Q: Which surface of the target does this nanobody cover? The target is an archaeal KaiC-like domain-containing protein: MDLIEEVKNKQIVLVVLPKTQYTNKLIEVVKAVDVVSNKVCYVCLNKPYNSIIDNLKANNLDLDKYFFIDVLTSTVKTPEPTDNCEFVQSPSALTDISLAFTKAVQEMNCNNVLFDAISTLTIYQDIGEIIKFTQNLMTKARVSGVKSVYIALKEDSDELVKDLTMFVDGVVELG

The starting binder is: QVQLQESGGGLVQPGGSLRLSCAASGTDSGLYNAGWYRQAPGKERELVASISLLIGPDYAESVEGRFTISRDNVKNTLYLQMNSLKPEDTAMYYCRDDFDNSWGQGTQVTVSS

Predicted starting complex, target first:
Amino acid sequence: MDLIEEVKNKQIVLVVLPKTQYTNKLIEVVKAVDVVSNKVCYVCLNKPYNSIIDNLKANNLDLDKYFFIDVLTSTVKTPEPTDNCEFVQSPSALTDISLAFTKAVQEMNCNNVLFDAISTLTIYQDIGEIIKFTQNLMTKARVSGVKSVYIALKEDSDELVKDLTMFVDGVVELG
Amino acid sequence: QVQLQESGGGLVQPGGSLRLSCAASGTDSGLYNAGWYRQAPGKERELVASISLLIGPDYAESVEGRFTISRDNVKNTLYLQMNSLKPEDTAMYYCRDDFDNSWGQGTQVTVSS
């Protein structure tokens, strides 16, 4: 399965990658999303904004092409305001994440949304709630004509991956 | 504020080993989400090894199998065990808490015969 072709041709893609190769495979996914997108919303679910922008810079990606949703930084400190990042109070604040998603699509003109990684929400919320939440976001993306890419880990609960697989347009397994 | 002190660098021959340490002090971090980065002359700083509560240890492809990141909860110290060192591992090495906006001075690792 060609990652770039799936992200280019499918509206909603689930990418499953191995936990032990996460850093290596993550950048492959980001580059594929970048090349097919005008403006990317990067949802920071595992590593915070500061870590993500360092990784993007190290890989010569243009930060001006990105808007970020960070659900982690506010759990440990008050973030410094930035024009390119929406800081959500916690990963358990699903309503606030949904509002930030809407801002990214409608106000920031993002045409692709990358969730890195949806698996991390299962630590803070029941799997049933995560599945319902992601289905609602997928509906919003389809109505808006916006692409989205969801990263999950091979080692995650079979329930999460199985249920998400039923609702996406394509699945890519890396590694 | 978090203050980080990297140590353990030095000159080593190819095939050798070094163990880097990063001691954290302050109220904002315990290095639970953190990483080791390196910067060789004329290159961008790159992530070498990463640890997080949610995903655990993972590594850049160039060091996988040779380097091991770990954390001592009691000492609040992040480690990078570097084995089978190669000349291309020569760089200034930095630790960083994922939530921090700043970099320390780092510790130099030089691999040469």

A: It covers a patch of helices and loops. CDR2 lies against target Tyr22, Thr23, Asn46 and Ile123, while CDR3 meets target Lys47, Pro48, Asp54 and Leu72. All structures and outcomes here are computed, so experiments could tell a different story. Numbering is sequential along each chain, without an antibody scheme.

Q: What do the binder replacements Asp58Ser and Asp98Thr do in the first trial?

A: Predicted affinity decreases sharply, so the start remains the current lead. Binder Asp58 hydrogen-bonds to target Thr23, and binder Asp98 forms a salt bridge with target Lys47. The variant has no reliable pose, but neutral threonine cannot keep that charge pair, which may contribute.

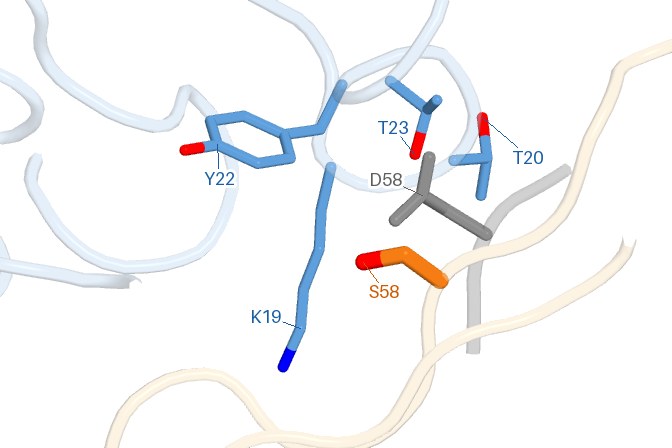
Asp58Ser near target Tyr22 and Thr23, with the old side chain gray, the new one orange and target residues blue. Here and below, any dashes link polar atoms that lie close in one sampled model; some don't hold up in repeat predictions, and the text doesn't count them.

Q: What about Leu54Gln, Arg96Tyr and Asp98Ser?

A: The set is predicted to be strongly deleterious. In the lead, Leu54 rests against target Thr120 and Ile123, while Arg96 and Asp98 pair with target Asp54 and Lys47. No clear pose emerges, plausibly because both charges vanish as a hydrophobic contact turns polar.

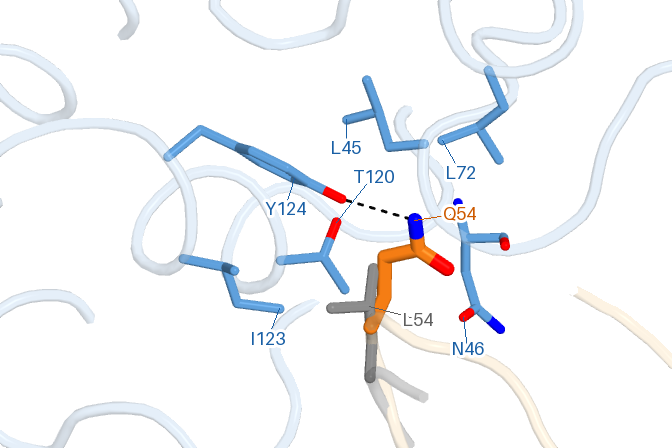
Leu54Gln beside target Thr120, Ile123 and Tyr124.

Q: And Ile55Asn alone?

A: Predicted affinity decreases. Binder Ile55 nestles among target Tyr22, Asn46 and Leu153. Asparagine is similar in size but polar, so it probably suits the aromatic ring and leucine poorly, though its placement is uncertain.

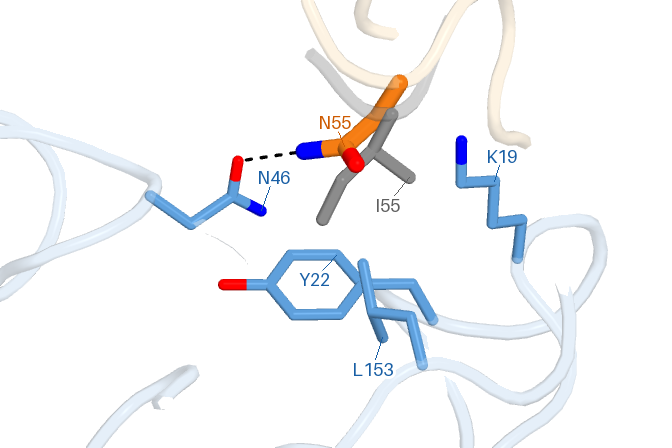
Ile55Asn among target Tyr22, Asn46 and Leu153.

Q: How do Leu54Phe, Ile55Arg and Asp58Asn fare?

A: They bring a large decrease in predicted affinity, with no dependable pose. The binder's two aliphatic residues facing target Thr120 and Leu153 become a bulky ring and a long cation. Crowding or buried charge could be responsible, but the three effects cannot be separated here.

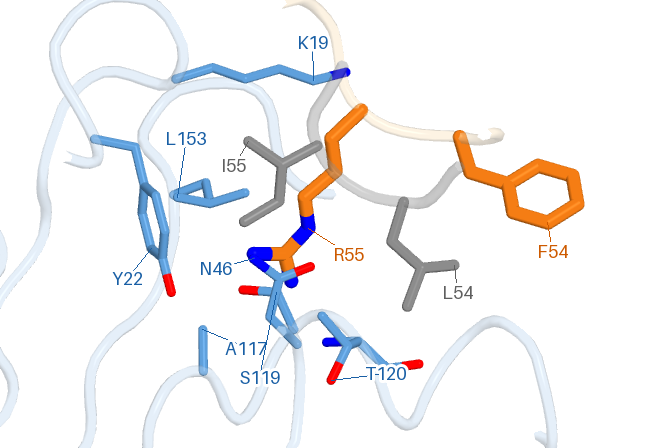
Ile55Arg and Leu54Phe laid onto the earlier design's pose, near target Tyr22, Thr120 and Leu153.

Q: What does Asp58Asn do by itself?

A: It is predicted to be about neutral, and the lead stays. Like aspartate, asparagine lies against target Tyr22 and Thr23 and hydrogen-bonds to the latter's backbone and side chain. The negative charge therefore looks dispensable.

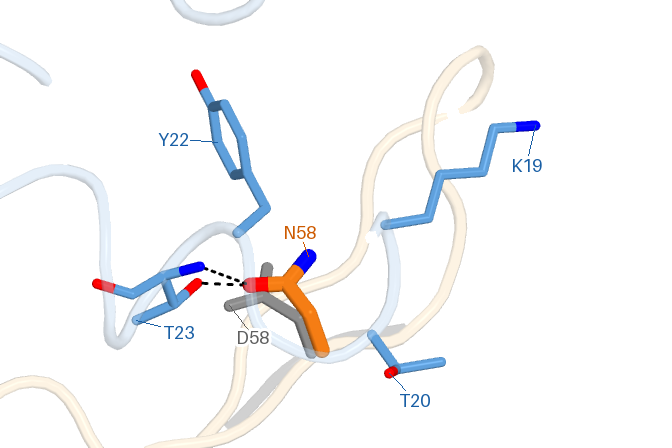
Asp58Asn next to target Tyr22 and Thr23.

Q: What happens with Ile55Val, Asp58His and Tyr59Ser?

A: Predicted affinity falls steeply. The original residues hold CDR2 along target Tyr22, Thr23 and Asn24, the last through binder Tyr59's backbone. The variant cannot be placed with confidence, leaving it unclear which contact suffers.

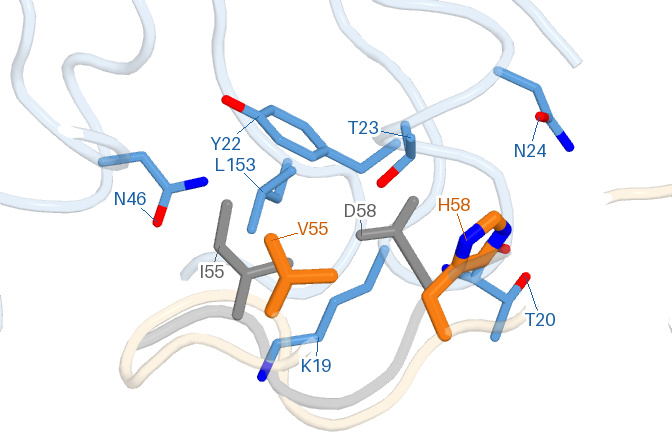
Asp58His and Ile55Val near target Tyr22, Thr23 and Leu153.

Q: And Tyr59Phe with Asp98Thr and Asn101Ser?

A: This trial is predicted to be highly deleterious, and its pose is unresolved. It removes the charge facing target Lys47 and shortens binder Asn101, which hydrogen-bonds to target Asn50. Either could matter.

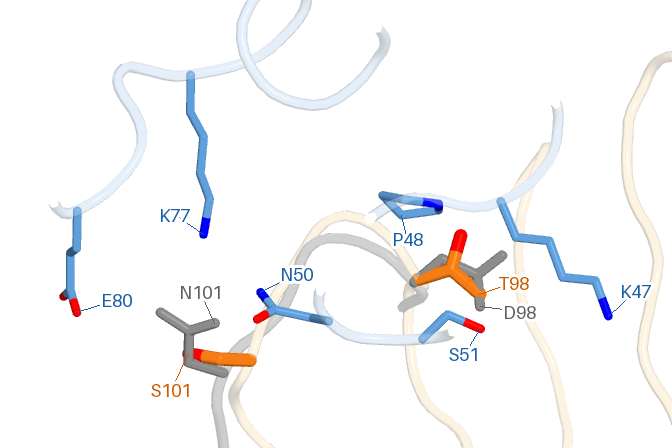
Asp98Thr and Asn101Ser near target Lys47, Asn50 and Ser51.

Q: How does Asp58His behave alone?

A: Predicted affinity decreases greatly, and no trustworthy pose remains. Since asparagine is tolerated, lost charge is an unlikely cause. The larger ring may not fit where aspartate hydrogen-bonds to target Thr23.

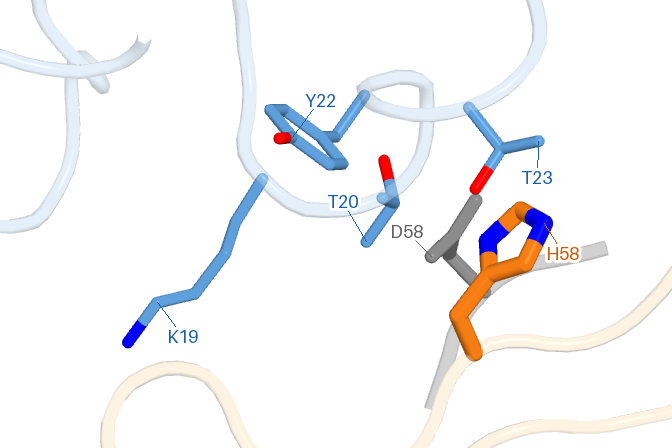
Asp58His beside target Tyr22 and Thr23.

Q: What of Ser52Ala with Asp98Glu?

A: The pair is predicted to be strongly deleterious. Alanine lacks the hydroxyl that binder Ser52 offers target Asn46, while glutamate keeps the charge facing target Lys47 but reaches farther. Without a reliable pose, both the lost hydrogen bond and the added length are suspects.

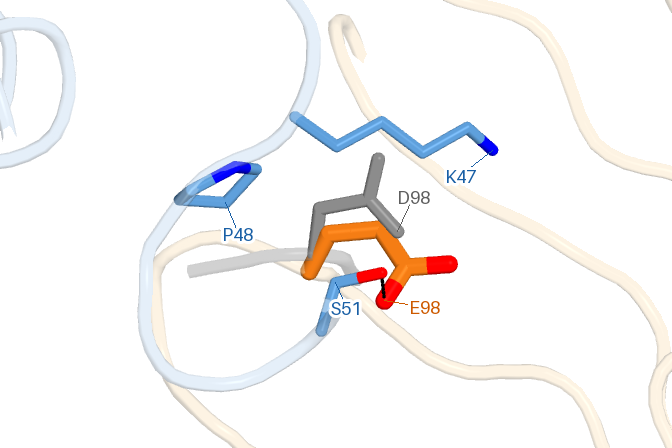
Asp98Glu near target Lys47, Pro48 and Ser51.

Q: How about Leu53Arg and Tyr59Gln?

A: Predicted affinity increases, making this the current lead. Binder Leu53 has no steady contact, whereas arginine grazes target Ile123 and Tyr124. Glutamine only brushes target Thr23 and Asn24, without tyrosine's backbone hydrogen bond. Binder Leu54 gains packing against target Asn46, Ser119 and Leu153, but other contacts lapse, including binder Ser50's bond to target Lys47. These mixed changes do not clearly explain the gain.

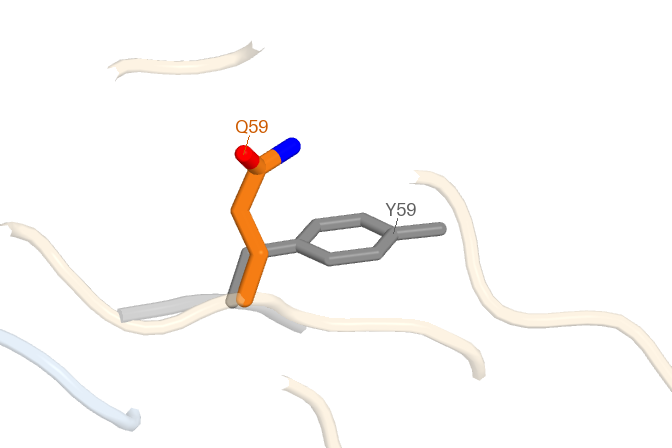
Tyr59Gln, with no target residue close enough to be drawn.

Q: What does Asp58Ser do on that background?

A: It is predicted to be beneficial and is carried forward. Serine keeps both hydrogen bonds to target Thr23 and now fits against target Thr20 and Tyr22, suggesting that a small polar group suits this spot. Binder Leu54 loses its added packing, but binder Ser50 regains target Lys47 and binder Asp28 pairs with target Lys77. This points to Asp98Thr as the first trial's problem, although the backgrounds differ.

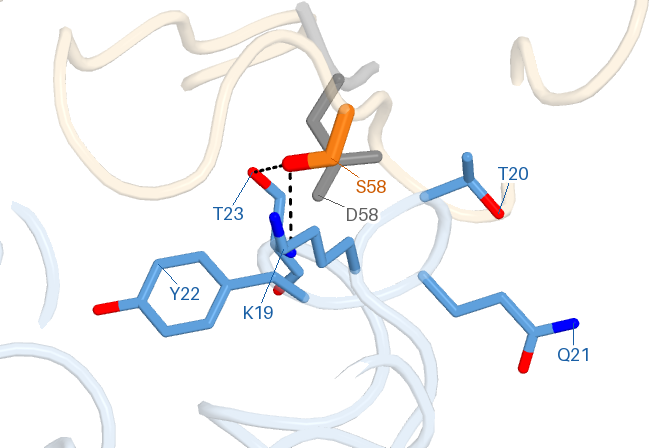
Asp58Ser beside target Thr20, Tyr22 and Thr23.

Q: And Asn33Asp, Leu54Met and Ile55Val together?

A: Predicted affinity increases, and all three join the current lead. Flexible methionine keeps leucine's contacts with target Thr120, Ile123 and Tyr124, adds target Asn46, and hydrogen-bonds through its backbone to target Lys19. Valine retains isoleucine's contacts except target Thr120, while binder Asp33 only skims target Lys47. Binder Asp98 also gains a hydrogen bond to target Ser51. A closer fit may explain the gain, but no single replacement can be credited.

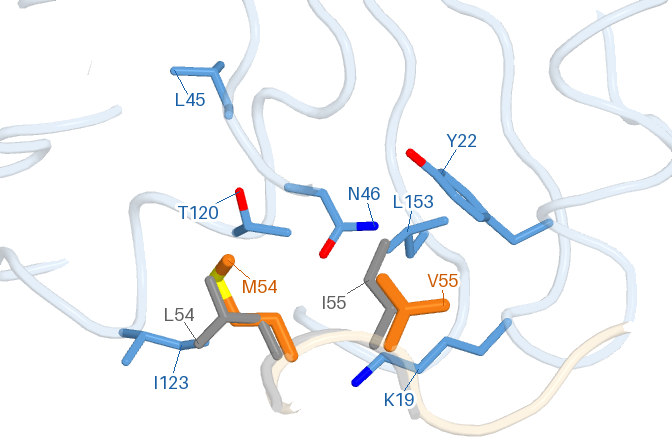
Leu54Met and Ile55Val among target Tyr22, Asn46, Ile123 and Leu153.

Q: What follows from Val55Ser, Ser58Thr and Asp98Val?

A: A large drop in predicted affinity follows, with no settled pose. Serine offers less hydrophobic surface to target Tyr22 and Leu153, threonine adds a methyl near target Thr23, and valine cannot pair with target Lys47. Any of these may contribute.

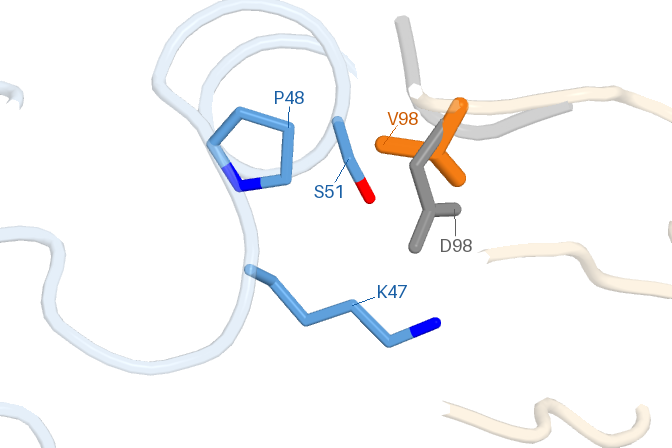
Asp98Val laid onto the earlier design's pose, near target Lys47, Pro48 and Ser51.

Q: How do Asp98Tyr and Asn101Ser compare with the lead?

A: They are predicted to be highly deleterious. Tyrosine still lies against target Lys47, Pro48 and Ser51, but without aspartate's salt bridge or hydrogen bond, and serine hardly reaches target Asn50. Binder Ala34 and Ser50 also lose their bonds to target Lys47. Packing alone seems unable to replace this polar network.

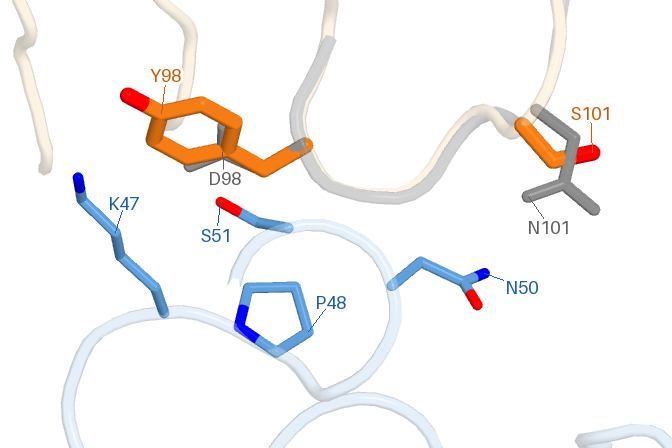
Asp98Tyr and Asn101Ser beside target Lys47, Pro48, Asn50 and Ser51.

Q: What about Gln59Gly, Phe99Leu and Asn101Arg?

A: Predicted affinity decreases sharply, and the pose is uncertain. In the lead, Gln59 shares a backbone hydrogen bond with target Asn24, Phe99 covers target Pro48, Leu72, Thr73 and Val76, and Asn101 bonds to target Asn50. A looser backbone, a smaller hydrophobic group or arginine's bulk could each hurt.

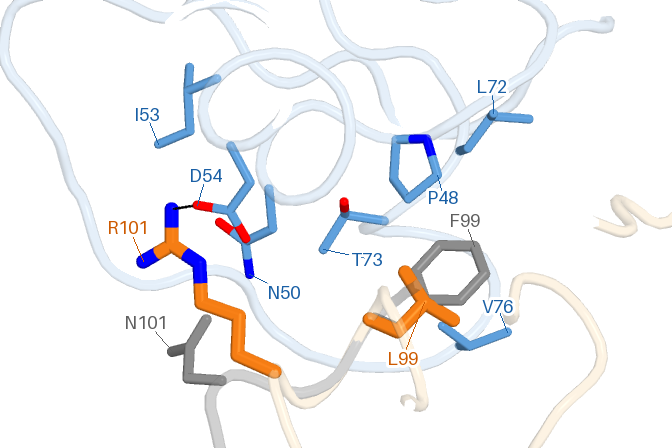
Phe99Leu and Asn101Arg near target Pro48, Asn50, Leu72 and Val76.

Q: And the single replacement Ser50Thr?

A: It is predicted to be strongly deleterious. Serine's hydrogen bond to target Lys47 gives way to simple packing, and binder Ser58 loses contact with target Thr20. Threonine still has a hydroxyl, so its extra methyl may force that group out of position.

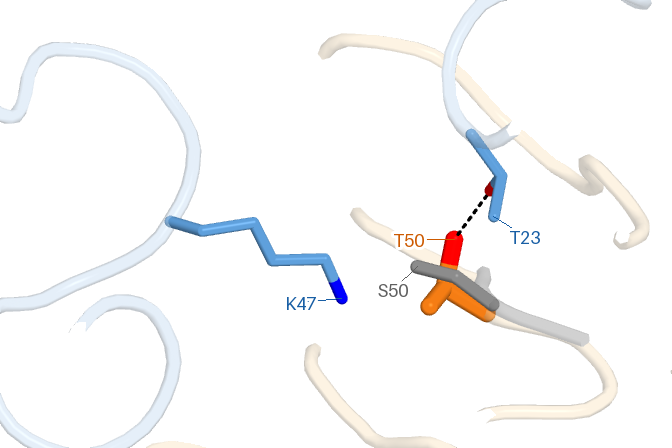
Ser50Thr near target Thr23 and Lys47.

Q: What do Arg96Pro and Asp98Gly do?

A: Predicted affinity decreases. Their salt bridges to target Asp54 and Lys47 disappear, although glycine makes a backbone hydrogen bond with target Ser51. Binder Asp33 now pairs with target Lys47, which may cushion the loss.

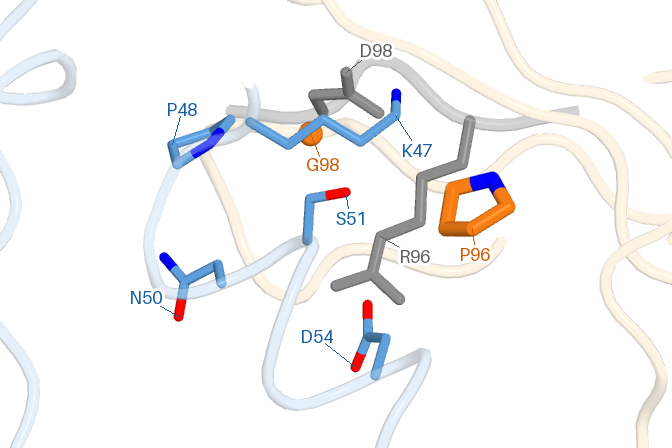
Asp98Gly and Arg96Pro near target Lys47, Ser51 and Asp54.

Q: How do Val55Arg, Pro57Thr and Asp98Phe fare?

A: Predicted affinity falls steeply, and no reliable pose emerges. Binder Pro57 only brushes target Lys19 and Thr20, so likelier causes are the charge introduced beside target Tyr22 and Leu153 and the charge removed from opposite target Lys47.

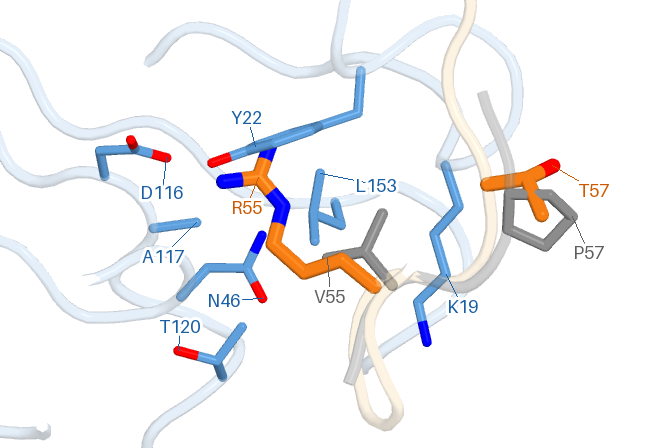
Val55Arg and Pro57Thr laid onto the earlier design's pose, near target Lys19, Tyr22 and Leu153.

Q: Which design is best overall?

A: The one carrying Asn33Asp, Leu53Arg, Leu54Met, Ile55Val, Asp58Ser and Tyr59Gln, with predicted affinity far above the start and a confidently modelled interface: QVQLQESGGGLVQPGGSLRLSCAASGTDSGLYDAGWYRQAPGKERELVASISRMVGPSQAESVEGRFTISRDNVKNTLYLQMNSLKPEDTAMYYCRDDFDNSWGQGTQVTVSS

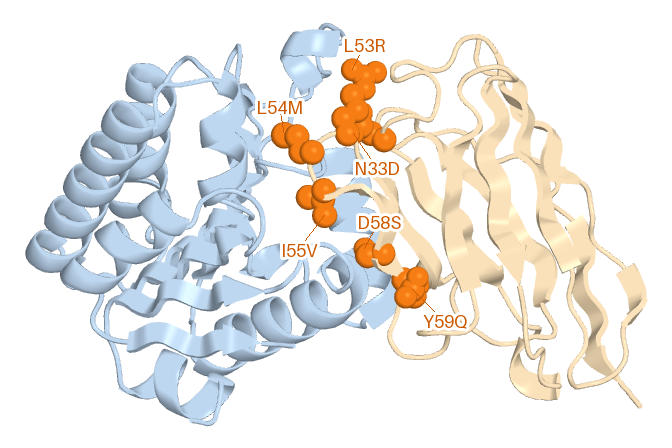
The whole final complex, with the target pale blue, the binder pale orange and side chains that differ from the start as orange spheres.

Q: What does this target want from a binder?

A: The predictions favor a polar network around target Lys47, supplied by binder Ser50 and Asp98, with hydrophobic packing alongside. In the binder's CDR2, they favor methionine or leucine at 54, valine or isoleucine at 55, and a small hydrogen-bonding residue at 58, preferably serine. They also support keeping binder Ser52's hydroxyl, Arg96's charge, Phe99's ring and Asn101's amide, although these, like Asp98, change only in combinations.

The clearest binder replacements to avoid are threonine at 50, asparagine at 55 and histidine at 58, each predicted to be deleterious alone. Every combination that replaces Asp98 also lowers predicted affinity, even the one that keeps its charge.